# A nanobody against a Lar family protein, mutation by mutation

Our starting design is a 119-residue nanobody, modelled against a mostly helical face of a Lar family restriction alleviation protein from Streptomycetaceae.

The target: MTRTPRPGARCPVCGLDQGFDPWGSDGLTPSFAICSCCFIEFGYEDASNAGVMTARAAWIEAGCPWRGSVSERPAAWDPQVQLIDSLKLP

The starting nanobody: QVKLQESGGGLVQPGESLTLSCAVSVRDLRPFYDGWYRQAPGKQREMVASILLIPHTRYLDSVKGRFTVSRDNTKNTVKLQMNSLKPEDTAIYYCNALYYTSESNADYWGQGTQVTVSS

Modelled complex:
Amino acid sequence: MTRTPRPGARCPVCGLDQGFDPWGSDGLTPSFAICSCCFIEFGYEDASNAGVMTARAAWIEAGCPWRGSVSERPAAWDPQVQLIDSLKLP
Amino acid sequence: QVKLQESGGGLVQPGESLTLSCAVSVRDLRPFYDGWYRQAPGKQREMVASILLIPHTRYLDSVKGRFTVSRDNTKNTVKLQMNSLKPEDTAIYYCNALYYTSESNADYWGQGTQVTVSS
């Protein structure tokens, strides 16, 4: 059983900062919370690199929708900035 | 496997135009992201223009209205039209693409093409 460590507070699929670590402080303990932007479940779609790529492709091809409540959407939200900056930041 | 090659750089006068092209040496792979970045001596690399898979484009504020990015998926090329060039646009320009693969992201960069706008 191989799990990719996922440290940090950003969703692996869409890059949204969750405000907590969805995979815990060790990056290995899934919260099973749901991302407010792309609606993946942490521990399911993002449990493998292939799952992340599949979910990301689907989200991008749907037009990068905000799938959660508008009240949770950051002001001046830009899904391209959210995703690409997260992929290019160390 | 994937190689990106920029072309179209050169020396121009202020107010002139250049078109940069980025050619991709791959079999029928389509990126989900294409970006043009530039780096002047002593400065950090910065995004100048980019396209996500669906036609969302972004531009650095200082180039909006002057630069236009476009993608031709049938030719696997990305172009940057640079109009009204200014000395501050002098930099090495790099193309960048992100592809879906069986691994994580596949992030590819070109070698760069010099753009120099004389004062």

We number each chain sequentially, without an antibody numbering scheme. Every structure and outcome here comes from computation, and none from an experiment.

So how does the nanobody sit? In CDR1, F32 lies against the target's I60 and L87, and Y33 against its I84. In CDR2, L52 and L53 meet target I60, while S50 hydrogen-bonds to target Q80 and R58 forms a salt bridge with target D78. CDR3 reaches target R56 through N105, and target K88 through N96 and D107.

Each step mutates the template, meaning the best design so far, and is compared with it. Mutations always refer to the nanobody.

## Step 1: Y33->N, R58->K, D107->Y

With one mutation in each CDR, this variant scores below the template. Y33 loses the ring that covers target I84, R58 offers target D78 a different positive group, and D107 gives up the charge that pairs with target K88. The variant cannot be placed reliably, so its new contacts are unknown. We keep the starting design.

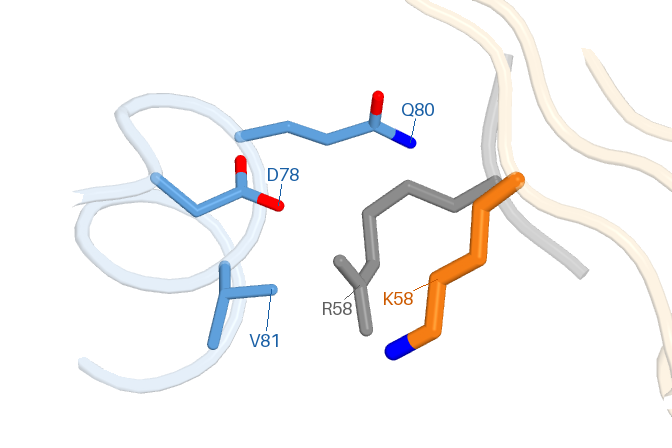
R58->K beside target D78, Q80 and V81, with the old side chain gray, the new one orange and target residues blue. The close-ups each come from a single predicted structure, whose polar contacts are dashed; some don't hold up in repeat predictions, and the text doesn't count them.

## Step 2: H56->S, R58->Y, Y100->W

Predicted binding is weaker with these substitutions. In the template, H56 only grazes target G63 and Q80, R58 pairs with target D78, and Y100 rests on target A57. Losing the charge pair or enlarging the ring could matter, but without a dependable pose we cannot assign blame. The template stays.

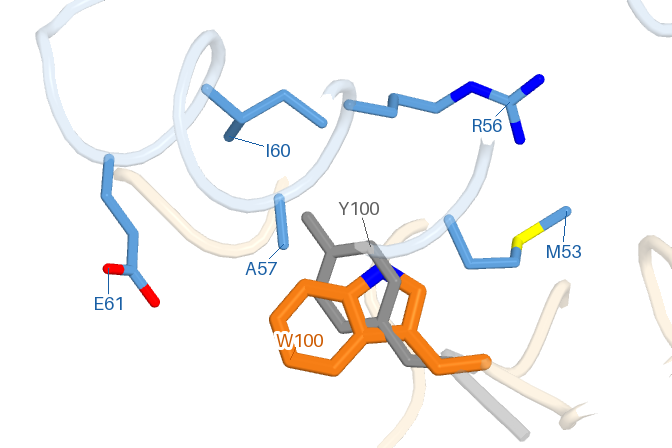
Y100->W among target M53, R56, A57, I60 and E61.

## Step 3: Y33->N, L52->M, H56->M

The calculation disfavors this trio. Asparagine again replaces the ring over target I84, and flexible methionines replace both L52, which meets target I60, and the lightly engaged H56. Poorer hydrophobic coverage is a plausible cause, though the pose is too uncertain to show it. Nothing carries forward.

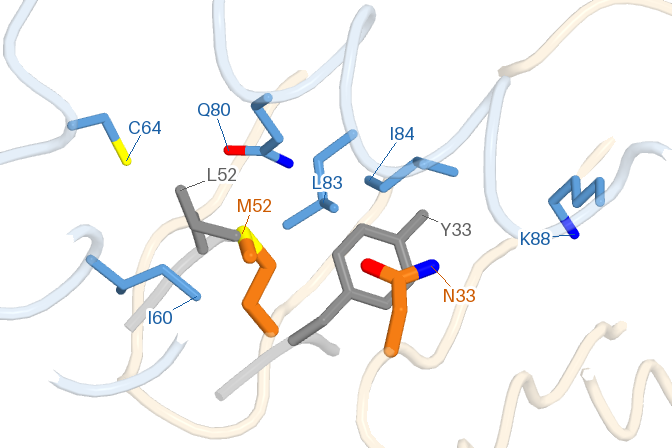
L52->M and Y33->N near target I60, C64, Q80, L83, I84 and K88.

## Step 4: F32->W, R58->Q, N105->W

Two tryptophans and a glutamine bring a predicted loss. Template residues F32 and N105 both touch target L87, so enlarging both may crowd that spot. Glutamine at 58 also lacks the charge to pair with target D78. No trustworthy complex emerges to check either idea, and we keep the template.

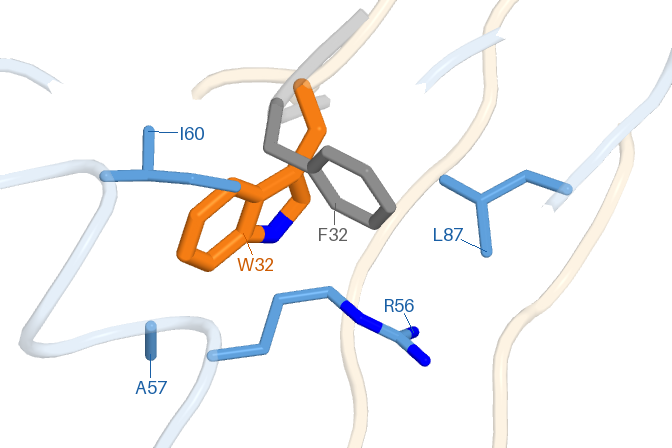
F32->W with target R56, A57, I60 and L87.

## Step 5: L52->R, I54->L, N105->E

This combination scores below the template, which stays. Arginine puts a charge where L52 meets the hydrophobic target I60, and leucine reshapes the contact of I54 with target E61. Glutamate at 105 could in principle pair with target R56, but the variant's placement is unresolved.

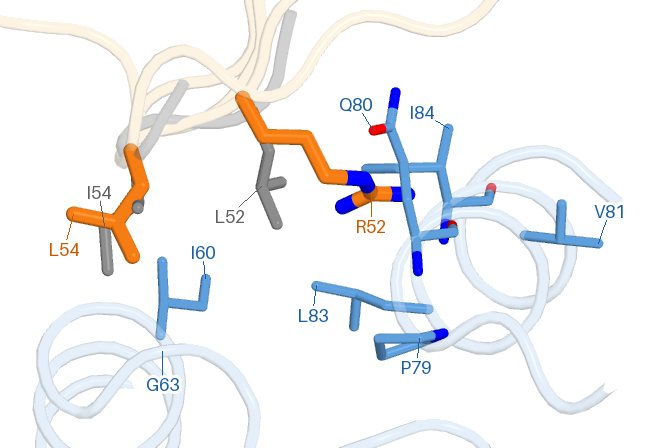
I54->L and L52->R, laid onto the earlier design's pose, near target I60, G63, Q80, L83 and I84.

## Step 6: L53->S, S104->G

Two smaller residues, in CDR2 and CDR3, give a predicted gain. Serine only brushes target I60, where L53 rests against it, and position 104 stays marginal beside target N49. The backbone of nanobody E103 gains a hydrogen bond to that N49, while I54 leaves target E61. Perhaps the loops settle more comfortably, though the contacts explain little. Both mutations enter the template.

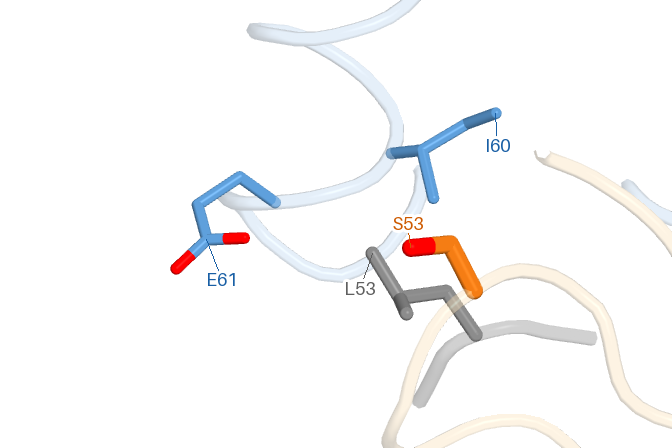
L53->S beside target I60 and E61.

## Step 7: Y100->L, N105->G

Predicted binding is much weaker with this CDR3 pair. In the new template, Y100 lies against target M53 and R56, and N105 hydrogen-bonds to that arginine and touches target L87. Trimming both may leave too little holding the loop, although we have no reliable pose to inspect. Neither is kept.

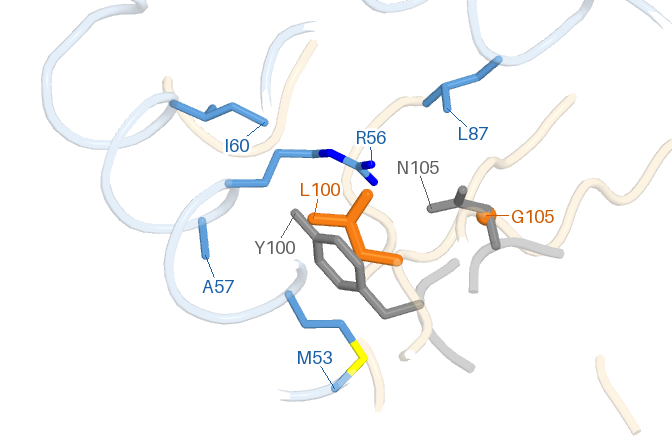
Y100->L and N105->G, laid onto the earlier design's pose, with target M53, R56, A57, I60 and L87.

## Step 8: S50->T, H56->D

This CDR2 pair is strongly disfavored by the calculation. Both original residues now hydrogen-bond to target Q80. Threonine keeps a hydroxyl but adds a methyl group, and aspartate brings negative charge toward the target's acidic D78. Either might disturb the site, but the variant's position is uncertain. The template holds.

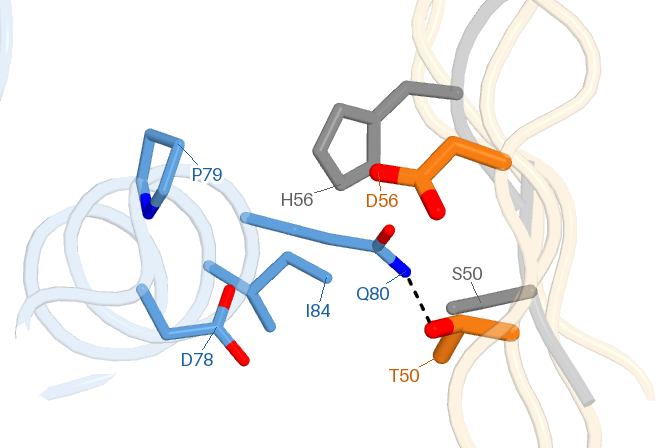
H56->D and S50->T near target D78, P79, Q80 and I84.

## Step 9: F32->M, Y33->S

Replacing both CDR1 rings produces a large predicted loss. F32 covers target R56, I60 and L87, and Y33 covers target I84. Methionine and serine presumably leave that surface poorly filled, with nothing added to compensate. No credible pose results, and we discard the pair.

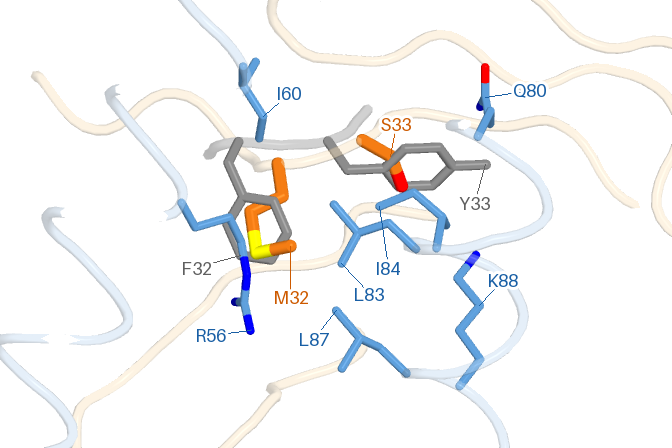
F32->M and Y33->S facing target R56, I60, L83, I84 and L87.

## Step 10: I54->P, Y100->D, S102->V

These mutations score above the template and are all carried forward. Aspartate keeps the tyrosine's contacts with target M53 and R56 and adds a salt bridge to the arginine. V102 makes a backbone hydrogen bond to target N49, which the serine only grazes, as the bonds from nanobody E103 to N49 and N105 to R56 disappear. Nanobody F32 also reaches target L83. Position 54 has no lasting contact before or after, though proline may stiffen CDR2. The new charge pair is an appealing explanation, but it is never tested alone.

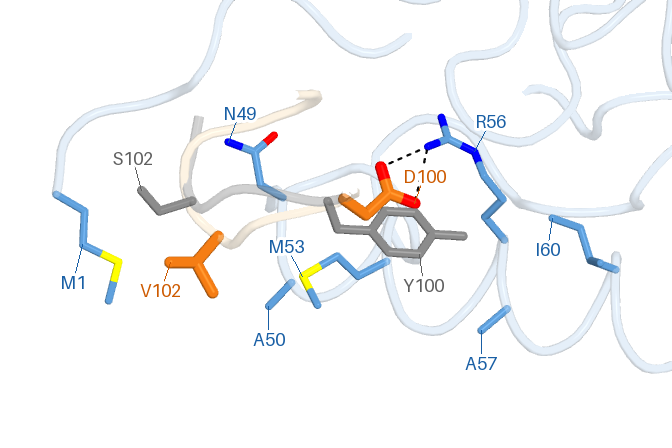
Y100->D and S102->V near target N49, A50, M53, R56 and I60.

## Step 11: R58->N, D100->W, A106->Y

Here the variant scores far below the template, which we retain. Asparagine hardly reaches target D78, Q80 and V81, all engaged by R58. Tryptophan still meets target M53 and R56 but cannot form a salt bridge, and position 106 stays uninvolved. Notice that nanobody F32 loses target R56, I60 and L83. Two bulky rings may be competing for the same space.

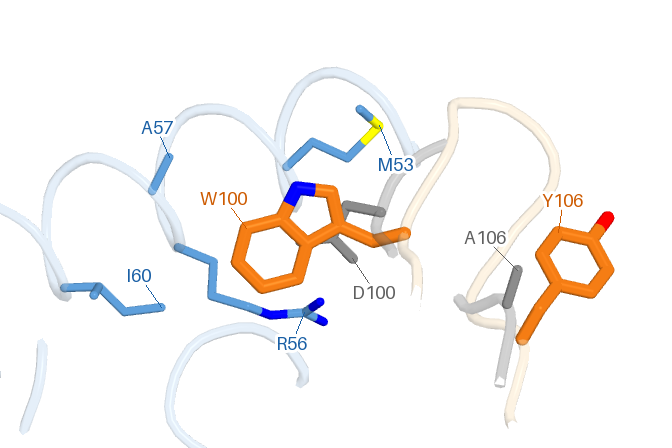
D100->W and A106->Y with target M53, R56, A57 and I60.

## Step 12: S50->Y, S53->G, D107->I

Predicted binding is essentially unchanged, so the template stays. Y50 preserves the hydrogen bond to target Q80 and adds contact with I84, while position 53 remains peripheral. I107 trades the salt bridge with target K88 for contact with L89. Elsewhere, nanobody L98 and W109 gain target L87 and P90, but N96 loses target K88 and F32 loses target L83. The gains and losses seem to cancel.

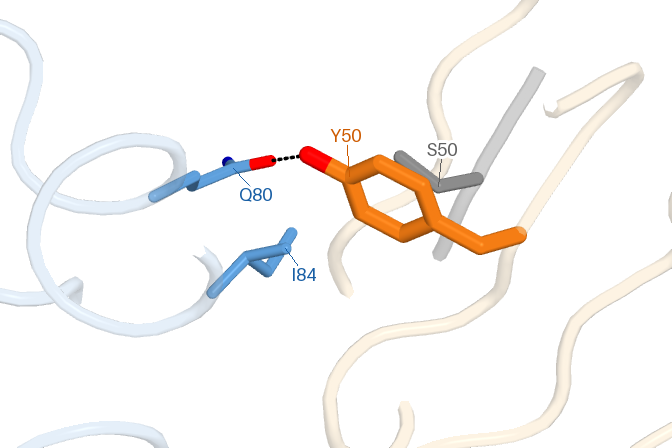
S50->Y beside target Q80 and I84.

## Step 13: R58->Q, D100->V, E103->H

The calculation heavily disfavors this set. It removes the salt bridges to target D78 and R56 without supplying a large contact surface in return, which may explain the result. E103 only skims target N49 to begin with. The variant has no well-defined pose, and we drop it.

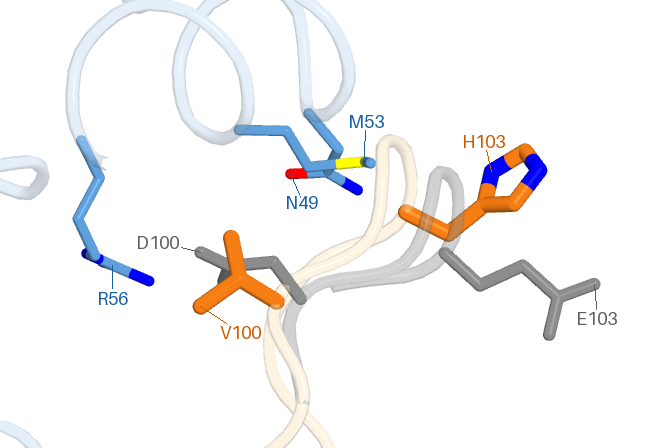
D100->V and E103->H, laid onto the earlier design's pose, near target N49, M53 and R56.

## Step 14: F32->Y, S50->D, L52->H

These more polar residues bring a large predicted loss. Y32 gains a hydrogen bond to target R56 and contact with I84, but leaves I60. D50 loses the serine's bond to target Q80. H52 meets target Q80 and I84, giving up the leucine's hold on I60 and L83. Nanobody R58 also loses its salt bridge. Uncovering target I60 and weakening CDR2's polar contacts probably outweigh the additions, and the template remains.

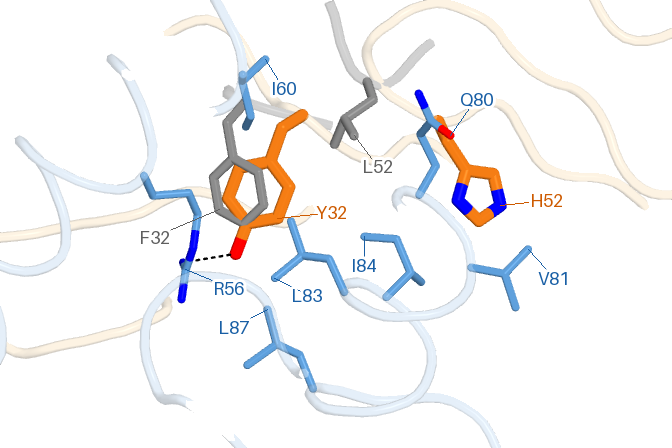
F32->Y and L52->H among target R56, I60, Q80, L83, I84 and L87.

## Step 15: F32->N, R58->Y, D100->W

Predicted binding is stronger with this trio, which becomes the template. N32 withdraws from the interface. W100 gives up the salt bridge, keeps target M53 and R56, and spreads across I60, L83, I84 and L87, largely the surface F32 vacates. Y58 lies against target D78, Q80 and V81 without a charge pair. In the framework, Y37 gains a hydrogen bond to target K88, and M47 meets target V81 and I84.

Compare steps 2 and 11, where tryptophan at 100 accompanies F32. Shrinking position 32 probably makes room for it, although other mutations differ too.

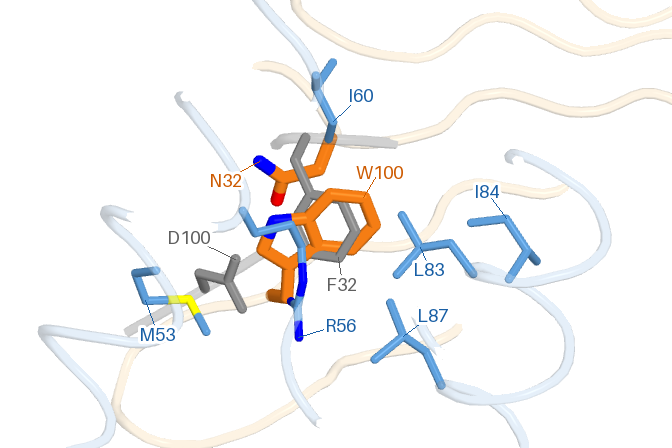
D100->W and F32->N with target M53, R56, I60, L83, I84 and L87.

## Step 16: Y33->F, I51->L, Y58->K

This variant scores below the template and is set aside. F33 keeps target I84 and adds Q80, while L51 loses a faint contact with Q80. K58 restores the salt bridge to target D78 but leaves Q80. Nanobody M47 loses target V81 and I84, and the hydrogen bond from H56 shifts from the backbone of target G63 to that of I60. Here a charge pair seems insufficient to make up for the disturbed packing.

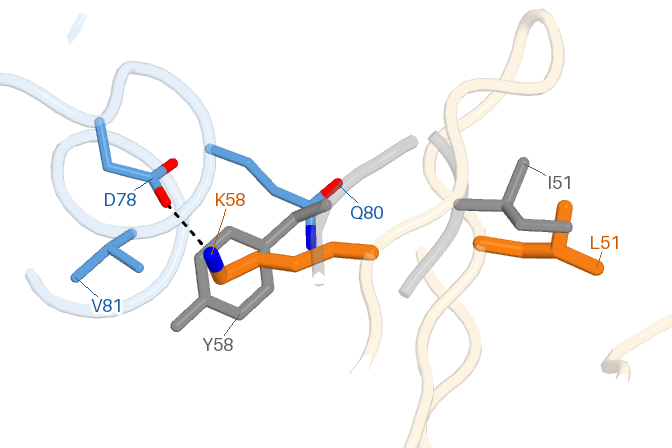
Y58->K and I51->L near target D78, Q80 and V81.

## What this target wants

The best design is the one from step 15, which scores far above the start and has a confidently predicted interface. It carries F32->N, L53->S, I54->P, R58->Y, Y100->W, S102->V and S104->G.

Its sequence: QVKLQESGGGLVQPGESLTLSCAVSVRDLRPNYDGWYRQAPGKQREMVASILSPPHTYYLDSVKGRFTVSRDNTKNTVKLQMNSLKPEDTAIYYCNALYWTVEGNADYWGQGTQVTVSS

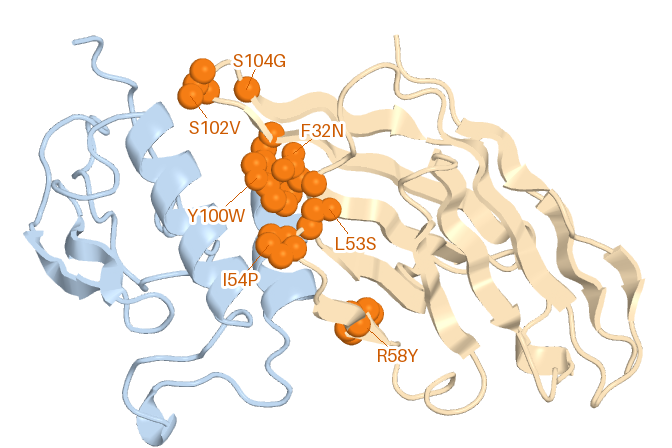
The whole final complex, with the target pale blue, the nanobody pale orange and side chains that differ from the start as orange spheres.

The predictions favor covering the target's hydrophobic helical surface at M53, I60, L83, I84 and L87. Tryptophan at nanobody position 100 does much of this when paired with a small residue at 32, supported by an aromatic ring at 33 and leucines at 52 and 98. Tyrosine at 58 and methionine at 47 extend the coverage to target V81.

Around that core, the favored design has polar partners: S50 and H56 for target Q80, Y37, N96 and D107 for target K88, and the backbone of V102 for target N49. Neither position 58 nor 100 needs a salt bridge when a ring fits well there.

The calculations argue against crowding large rings into both 32 and 100 when the latter is tryptophan, placing small polar residues at 33 or polar ones at 52, and introducing aspartate at 50 or 56. Because mutations always arrive together, these remain inferences about combinations, and real binding is untested.